Biochemist: The target is a DUF6099 family protein from Streptomycetaceae, possibly just one domain of it.

Target sequence: MEALRLIRSTRHALTQARSVPEVLVEAWQACALTEAVGGHLALHGEEALRAGAQLLAEAGGHAGGCLDRPPDDWTGFGRAARLTELAEPGAVLRELRGLIHEVAEALIIVACGADTEALYWQCIDAVDAAAECKDAVTELLRTLHEEPDRDRDPDPDLVPDPDPDPAEPPERAAPVTVTLQPPCPG

Starting binder sequence: DKKKKKESEAQIEKYKKELKEYQGEIAEIVESKDPDKAEELMEEIEDFLKEVKDFKKKHHDDSPELKRLIMQIEGLIKIAKWIREEILEEKRNQ

Here is the predicted structure of the unmutated complex.
Amino acid sequence: MEALRLIRSTRHALTQARSVPEVLVEAWQACALTEAVGGHLALHGEEALRAGAQLLAEAGGHAGGCLDRPPDDWTGFGRAARLTELAEPGAVLRELRGLIHEVAEALIIVACGADTEALYWQCIDAVDAAAECKDAVTELLRTLHEEPDRDRDPDPDLVPDPDPDPAEPPERAAPVTVTLQPPCPG
Amino acid sequence: DKKKKKESEAQIEKYKKELKEYQGEIAEIVESKDPDKAEELMEEIEDFLKEVKDFKKKHHDDSPELKRLIMQIEGLIKIAKWIREEILEEKRNQ
């Protein structure tokens, strides 16, 4: 399966998670996908990406190690095991960075409500590892020249679409709200 | 003496409530992305940690409840630092 579809599926599942176990499962899936994307780029991608891709794979594996692997009978299989194709590295890496960011925010919310020390520190350690993943993705995007340079002032003519509805595309991470405590019955 | 023990337990319960309020403020900042508020909250939580540690030292309280509370506050400081760095990074990239 193509990486972009797997990442988008995981982002959607994370927005649908309604309990701590569901959030933790999707966070683990995201870390496994991060590892798999890094591994795929290191093995099959451009030579210039190899070192950064290996770093990304290691960071993803470490982040997944901070989380408990879901029981085999809960999800059955990780989405990362289905990864066979990575068509557009820049698009995949941008989508992955969005997923990692949303995972970190969800884990922060879980940590803030944690009832046990084990869960609390598990989430905090996973957030630290997710930050490393996000940094590794950003460096890969810089290597691909797909990360904006802060020193390069965007030309006012950079908008080739003179009528783009800026229809709120900054929803890149904004709609991810993990609600762990919705009291259904009134 | 037993009254002093009860007052100590009541104070720990107040600290637990205060921790819960900080946890809620962190959740709000995750959504609002306000860097000045993130900085203020981090400083407030650091001051809170100092107050709880001073209380523990002054009362020689080695209870698991108080130790757990201190750990949780230390974790919140770590989270607040992460949120601040993320917000500042986003502003620099805009």

Structural biologist: Every structure and every statement about binding here comes from computation, not experiment.

Biochemist: The first trial changes the binder's glutamate 85 to lysine. What happens?

Structural biologist: Glu85, in the third helix, has no stable target contact. The mutation is predicted to strengthen binding greatly, so this becomes the working design. Lys85 only grazes the target's Asp135, but the binder shifts, and its Trp82 trades the target's Val127 for His101 and Glu105. Removing a negative charge near an aspartate may help.

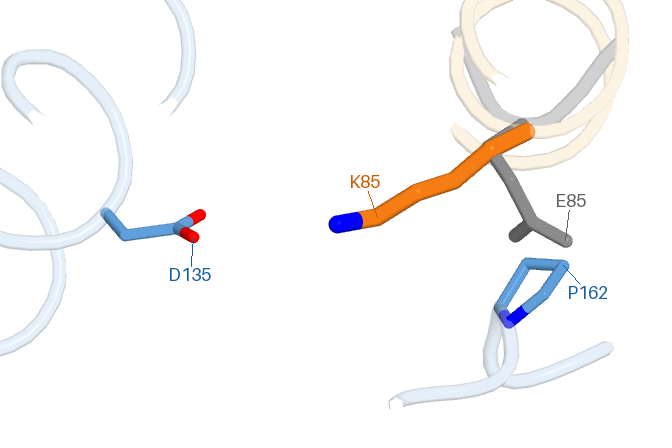
Glutamate 85 to lysine near the target's Asp135 and Pro162, with the old side chain gray, the new one orange and target residues blue. Here and below, any dashes link polar atoms that lie close in one sampled model; some don't hold up in repeat predictions, and the text doesn't count them.

Biochemist: What about alanine 27 to tyrosine with glutamate 86 to glutamine?

Structural biologist: Ala27, in the first helix, brushes the target's Cys112, while Glu86 rests on its His101 and forms a salt bridge with its Lys134. The pair is predicted to weaken binding sharply. No reliable complex emerges, perhaps through crowding by tyrosine or loss of the bridge.

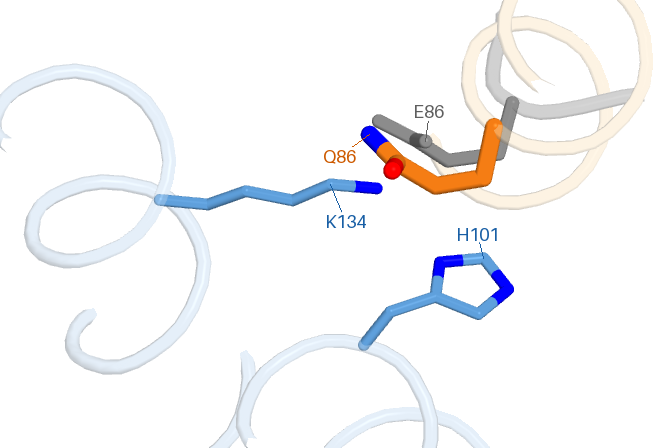
Glutamate 86 to glutamine, with the target's His101 and Lys134.

Biochemist: And glutamine 72 to valine with glutamate 86 to lysine?

Structural biologist: Besides Glu86, this replaces a third-helix glutamine that lies against the target's Tyr120 and hydrogen-bonds to it through the backbone. Binding is predicted to weaken greatly. The binder's placement is uncertain. Lys86 could repel the target's Lys134, though valine, a poor helix former, may contribute.

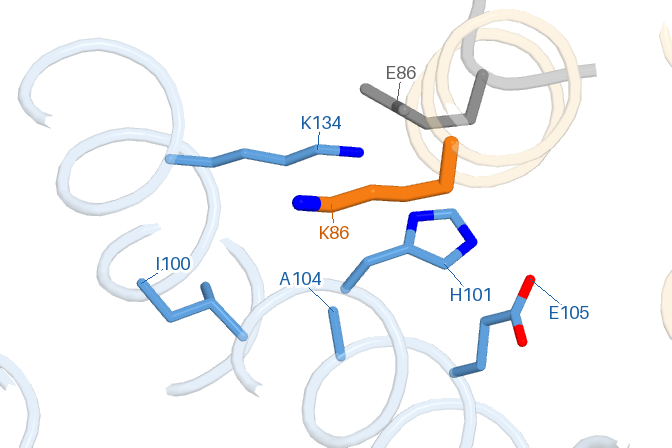
Glutamate 86 to lysine, with the target's His101, Glu105 and Lys134.

Biochemist: How does tryptophan 82 to valine fare with glutamine 94 to tyrosine?

Structural biologist: Trp82 covers the target's His101, Ala104, Glu105 and Ile108; Gln94, at the binder's tip, has no lasting contact. These mutations are predicted to weaken binding substantially. The binder shifts, Val82 packs only against the target's Val127, and Tyr94 stays free. Losing the broad ring is the likelier cause.

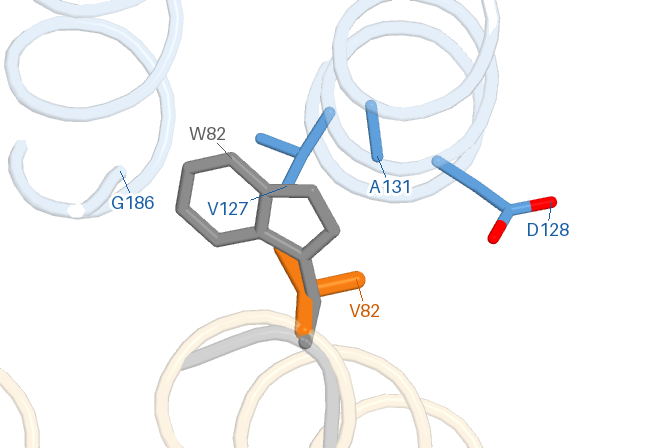
Tryptophan 82 to valine, with the target's Val127, Asp128 and Ala131.

Biochemist: Suppose we change lysine 3 to proline and glutamine 23 to alanine.

Structural biologist: Both are in the first helix, where Lys3 has no regular partner and Gln23 leans on the target's Cys112. Together they are predicted to weaken binding greatly. The binder docks differently, with Ala23 against the target's Ile108 and Ile109. Glutamine may help set the orientation, but proline could also disturb the helix.

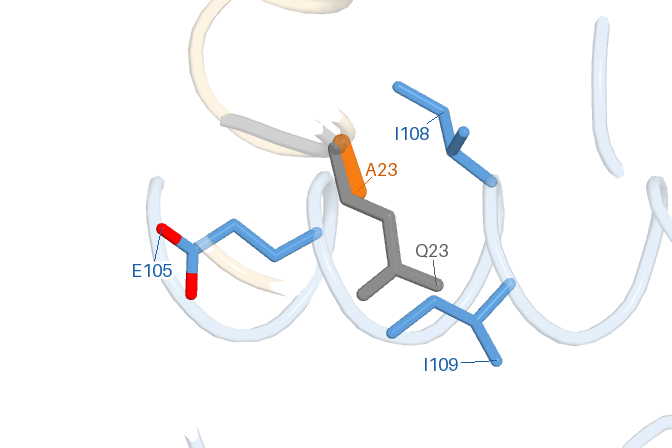
Glutamine 23 to alanine, with the target's Glu105, Ile108 and Ile109.

Biochemist: What does lysine 78 to glutamine do alone?

Structural biologist: Lys78, in the third helix, just reaches the target's Asp128. The swap is predicted to weaken binding markedly. Gln78 keeps that faint contact in a shifted pose, so the loss probably reflects the missing positive charge, which attracts even at a distance.

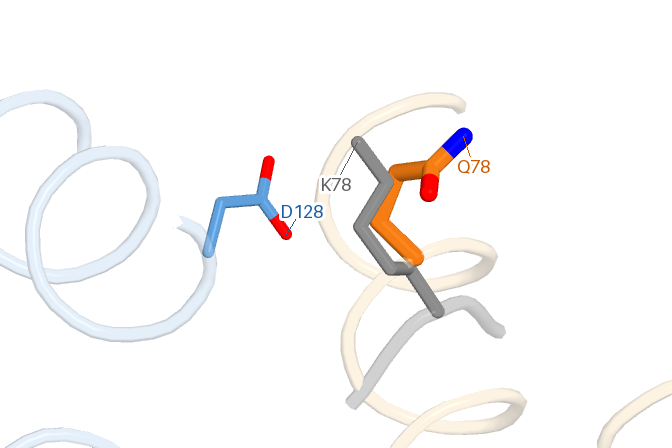
Lysine 78 to glutamine beside the target's Asp128.

Biochemist: And glutamine 23 to leucine?

Structural biologist: This replaces the side chain resting on the target's Cys112, and is predicted to weaken binding greatly. Leu23 actually touches more of the target, namely Ala111, Cys112 and Tyr120, but the binder moves and its Trp82 leaves the target's Glu105. The extra packing may come at the expense of the fit elsewhere.

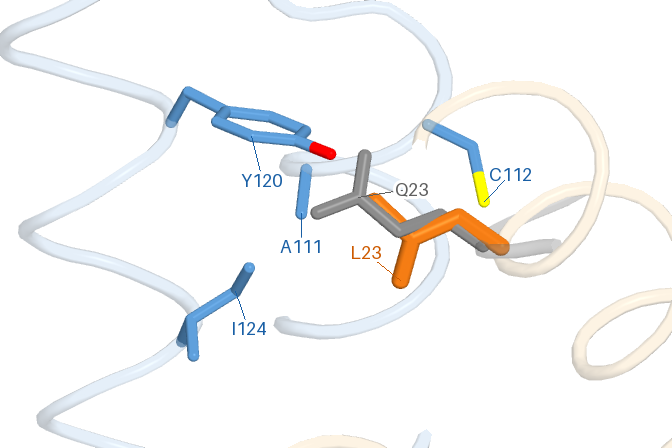
Glutamine 23 to leucine, with the target's Ala111, Cys112 and Tyr120.

Biochemist: What about lysine 78 to leucine plus glutamate 90 to leucine?

Structural biologist: Lys78 has its light contact with the target's Asp128, and Glu90 has no steady partner. Binding is predicted to weaken severely. No dependable pose appears. That fits a need for positive charge at 78, although the second leucine could matter too.

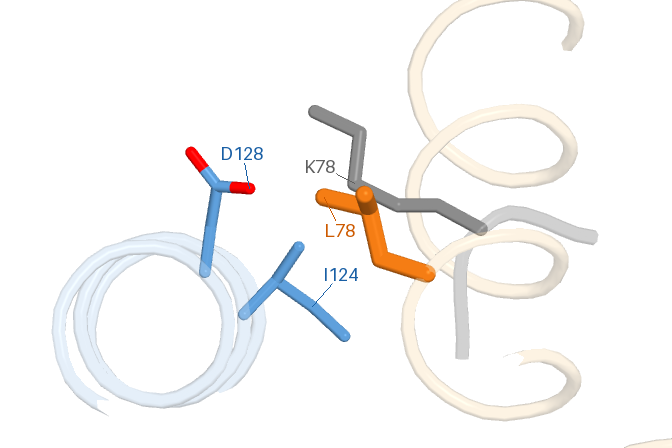
Lysine 78 to leucine, with the target's Ile124 and Asp128.

Biochemist: How about glutamine 72 to leucine with lysine 85 to isoleucine?

Structural biologist: Gln72 sits on the target's Tyr120, and Lys85 skims its Asp135. Predicted binding is essentially unchanged, so the working design stays. Leu72 keeps the backbone hydrogen bond and spreads across the target's Glu117, Tyr120 and Trp121, while Ile85 loses contact. A gain may offset a loss, or position 85 may simply benefit from not being acidic.

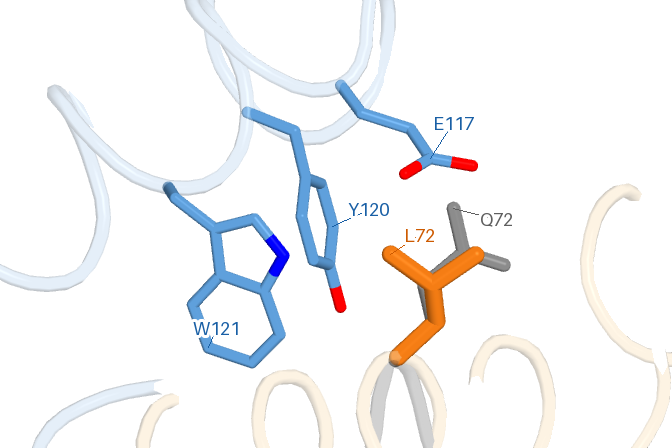
Glutamine 72 to leucine, with the target's Glu117, Tyr120 and Trp121.

Biochemist: And glutamine 72 to glutamate with glutamate 86 to isoleucine?

Structural biologist: The old residues meet the target's Tyr120 and its His101 and Lys134, respectively. The combination is predicted to weaken binding greatly. Glu72 preserves the tyrosine contacts, and Ile86 keeps the histidine but loses the salt bridge. That bridge looks important, though it has never been removed alone, and Glu72 also brings negative charge near the target's Glu117.

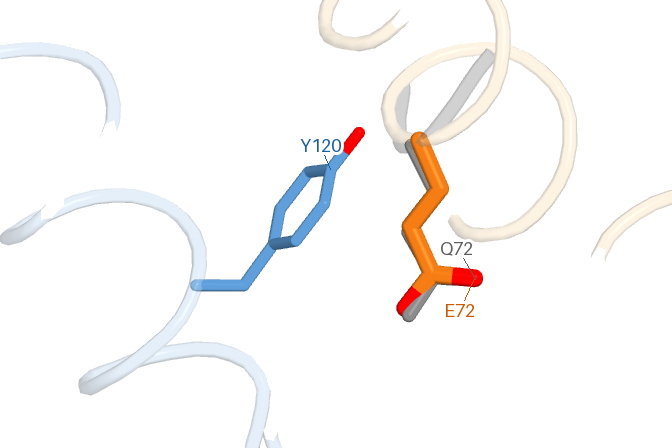
Glutamine 72 to glutamate beside the target's Tyr120.

Biochemist: What follows from glutamine 23 to asparagine with lysine 81 to asparagine?

Structural biologist: Gln23 touches the target's Cys112, while Lys81 has no consistent contact. These are predicted to weaken binding considerably. The complex cannot be modelled with confidence. Asparagine may be too short at 23, and it is less suited to a helix at either position.

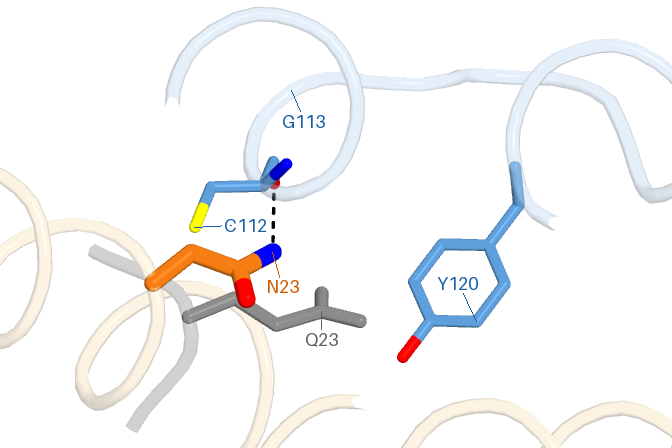
Glutamine 23 to asparagine, with the target's Cys112, Gly113 and Tyr120.

Biochemist: What about arginine 92 to glutamine and glutamine 94 to lysine?

Structural biologist: Arg92 lies near a like charge, the target's Arg150, and Gln94 is free. The pair is predicted to weaken binding. Gln92 now hydrogen-bonds to that arginine and Lys94 finds no partner, so the contacts don't explain the loss.

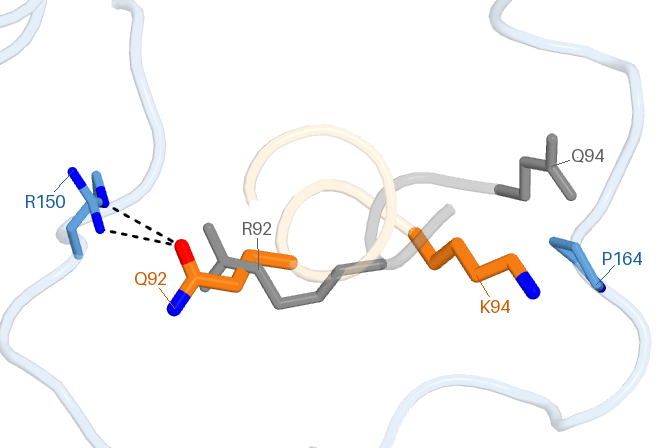
Arginine 92 to glutamine and glutamine 94 to lysine, with the target's Arg150 and Pro164.

Biochemist: And isoleucine 26 to tyrosine?

Structural biologist: Ile26, in the first helix, nestles against the target's Cys112. This mutation is predicted to weaken binding greatly. No trustworthy pose remains, possibly because the ring is too bulky for the space.

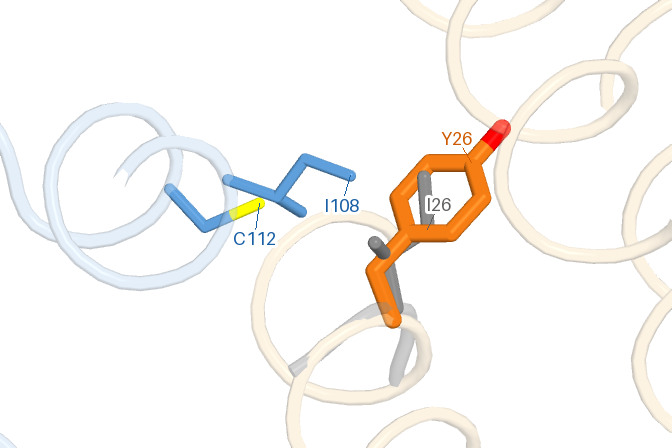
Isoleucine 26 to tyrosine, with the target's Ile108 and Cys112.

Biochemist: What does tryptophan 82 to asparagine do?

Structural biologist: Trp82 spans the target's helix from His101 to Ile108. Replacing it is predicted to weaken binding sharply. The binder has no convincing placement. As with valine, a small side chain probably cannot cover this surface, and here the position is tested alone.

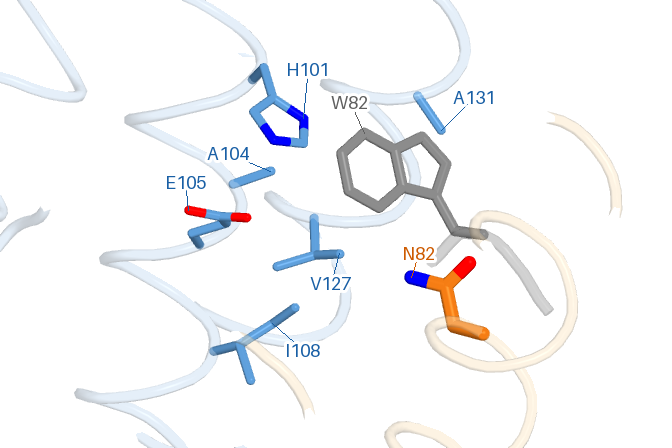
Tryptophan 82 to asparagine, with the target's His101, Ala104, Glu105 and Ile108.

Biochemist: And its neighbor, isoleucine 83 to alanine?

Structural biologist: Ile83 touches the target's Ile108. Binding is predicted to stay about the same, and the mutation is not kept. Ala83 loses the contact, while the binder's Gln72 gains a hydrogen bond to the target's Glu117. The lost packing seems dispensable or readily compensated.

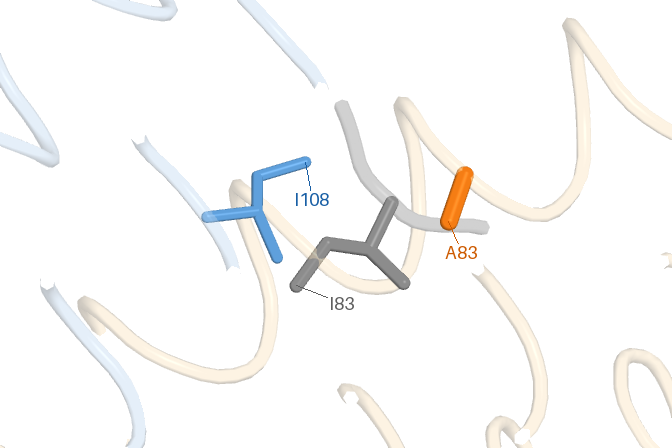
Isoleucine 83 to alanine beside the target's Ile108.

Biochemist: How does glutamine 72 to methionine fare with lysine 78 to arginine?

Structural biologist: Gln72 lies on the target's Tyr120, and Lys78 only just meets its Asp128. The pair is predicted to strengthen binding, and both mutations enter the working design. Met72 retains the backbone hydrogen bond and packs against the target's Glu117, Tyr120 and Trp121. Arg78 forms salt bridges with the target's Asp125 and Asp128, which its broad charged tip can plausibly span. Either mutation could account for the gain.

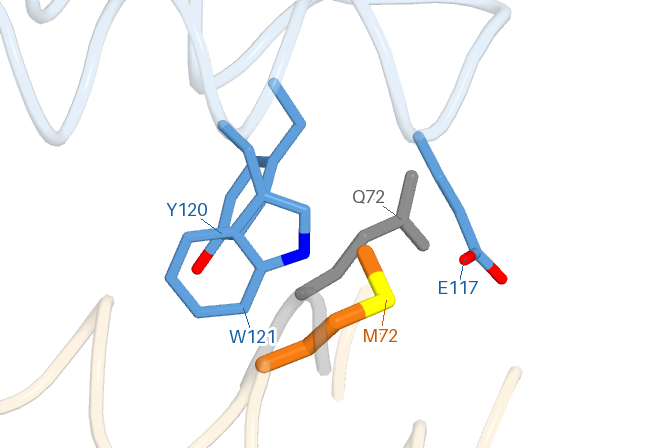
Glutamine 72 to methionine, with the target's Glu117, Tyr120 and Trp121.

Biochemist: What about arginine 78 to glutamate with arginine 84 to proline?

Structural biologist: Arg78 holds those two aspartates, while Arg84 has no stable target contact. The mutations are predicted to weaken binding greatly. Neither new residue engages the target, and the binder's Met72, Trp82 and Ile83 each lose a contact. Charge repulsion and a proline-distorted helix are both plausible causes.

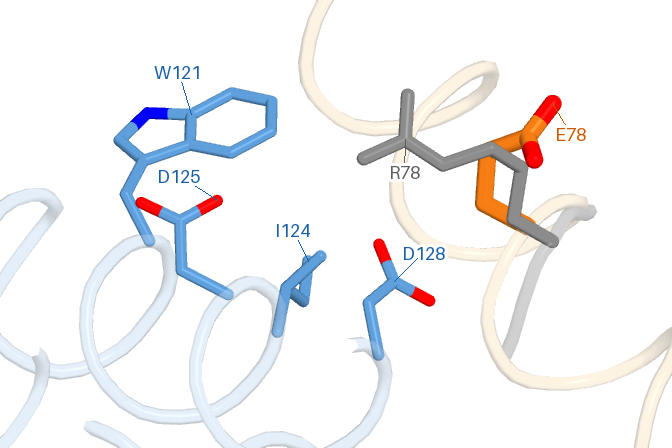
Arginine 78 to glutamate, with the target's Asp125 and Asp128.

Biochemist: Which design comes out best overall?

Structural biologist: The one carrying glutamate 85 to lysine, glutamine 72 to methionine and lysine 78 to arginine. It is predicted to bind far more strongly than the start, with a confidently modelled interface.

Final binder sequence: DKKKKKESEAQIEKYKKELKEYQGEIAEIVESKDPDKAEELMEEIEDFLKEVKDFKKKHHDDSPELKRLIMMIEGLIRIAKWIRKEILEEKRNQ

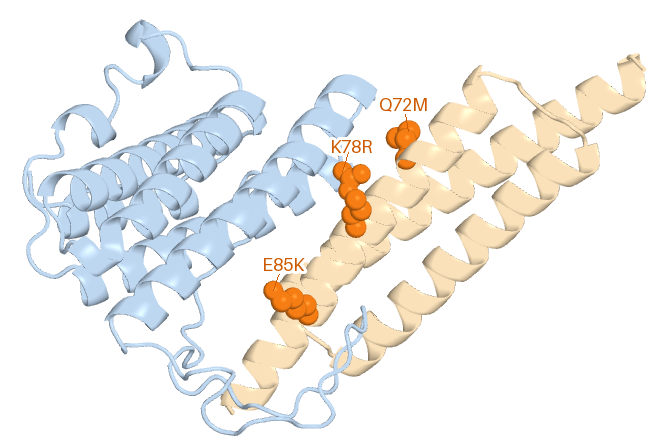
The final complex, with the target pale blue, the binder pale orange and side chains that differ from the start as orange spheres.

Biochemist: So what does this target want from a binder?

Structural biologist: The predictions favor a third helix with a large aromatic at 82, covering the target's His101, Ala104 and Ile108, and a positive residue at 78 facing its Asp125 and Asp128. With less certainty, they favor glutamate at 86 for the target's Lys134, methionine at 72 over its Tyr120 and Trp121, and a nonacidic residue at 85. On the first helix, they favor keeping Gln23 and Ile26 against the target's Cys112.

They disfavor shrinking Trp82, neutralizing or reversing the charges at 78 and 86, and putting a bulky ring at 26. Extra contacts alone, as with Leu23, do not guarantee stronger predicted binding.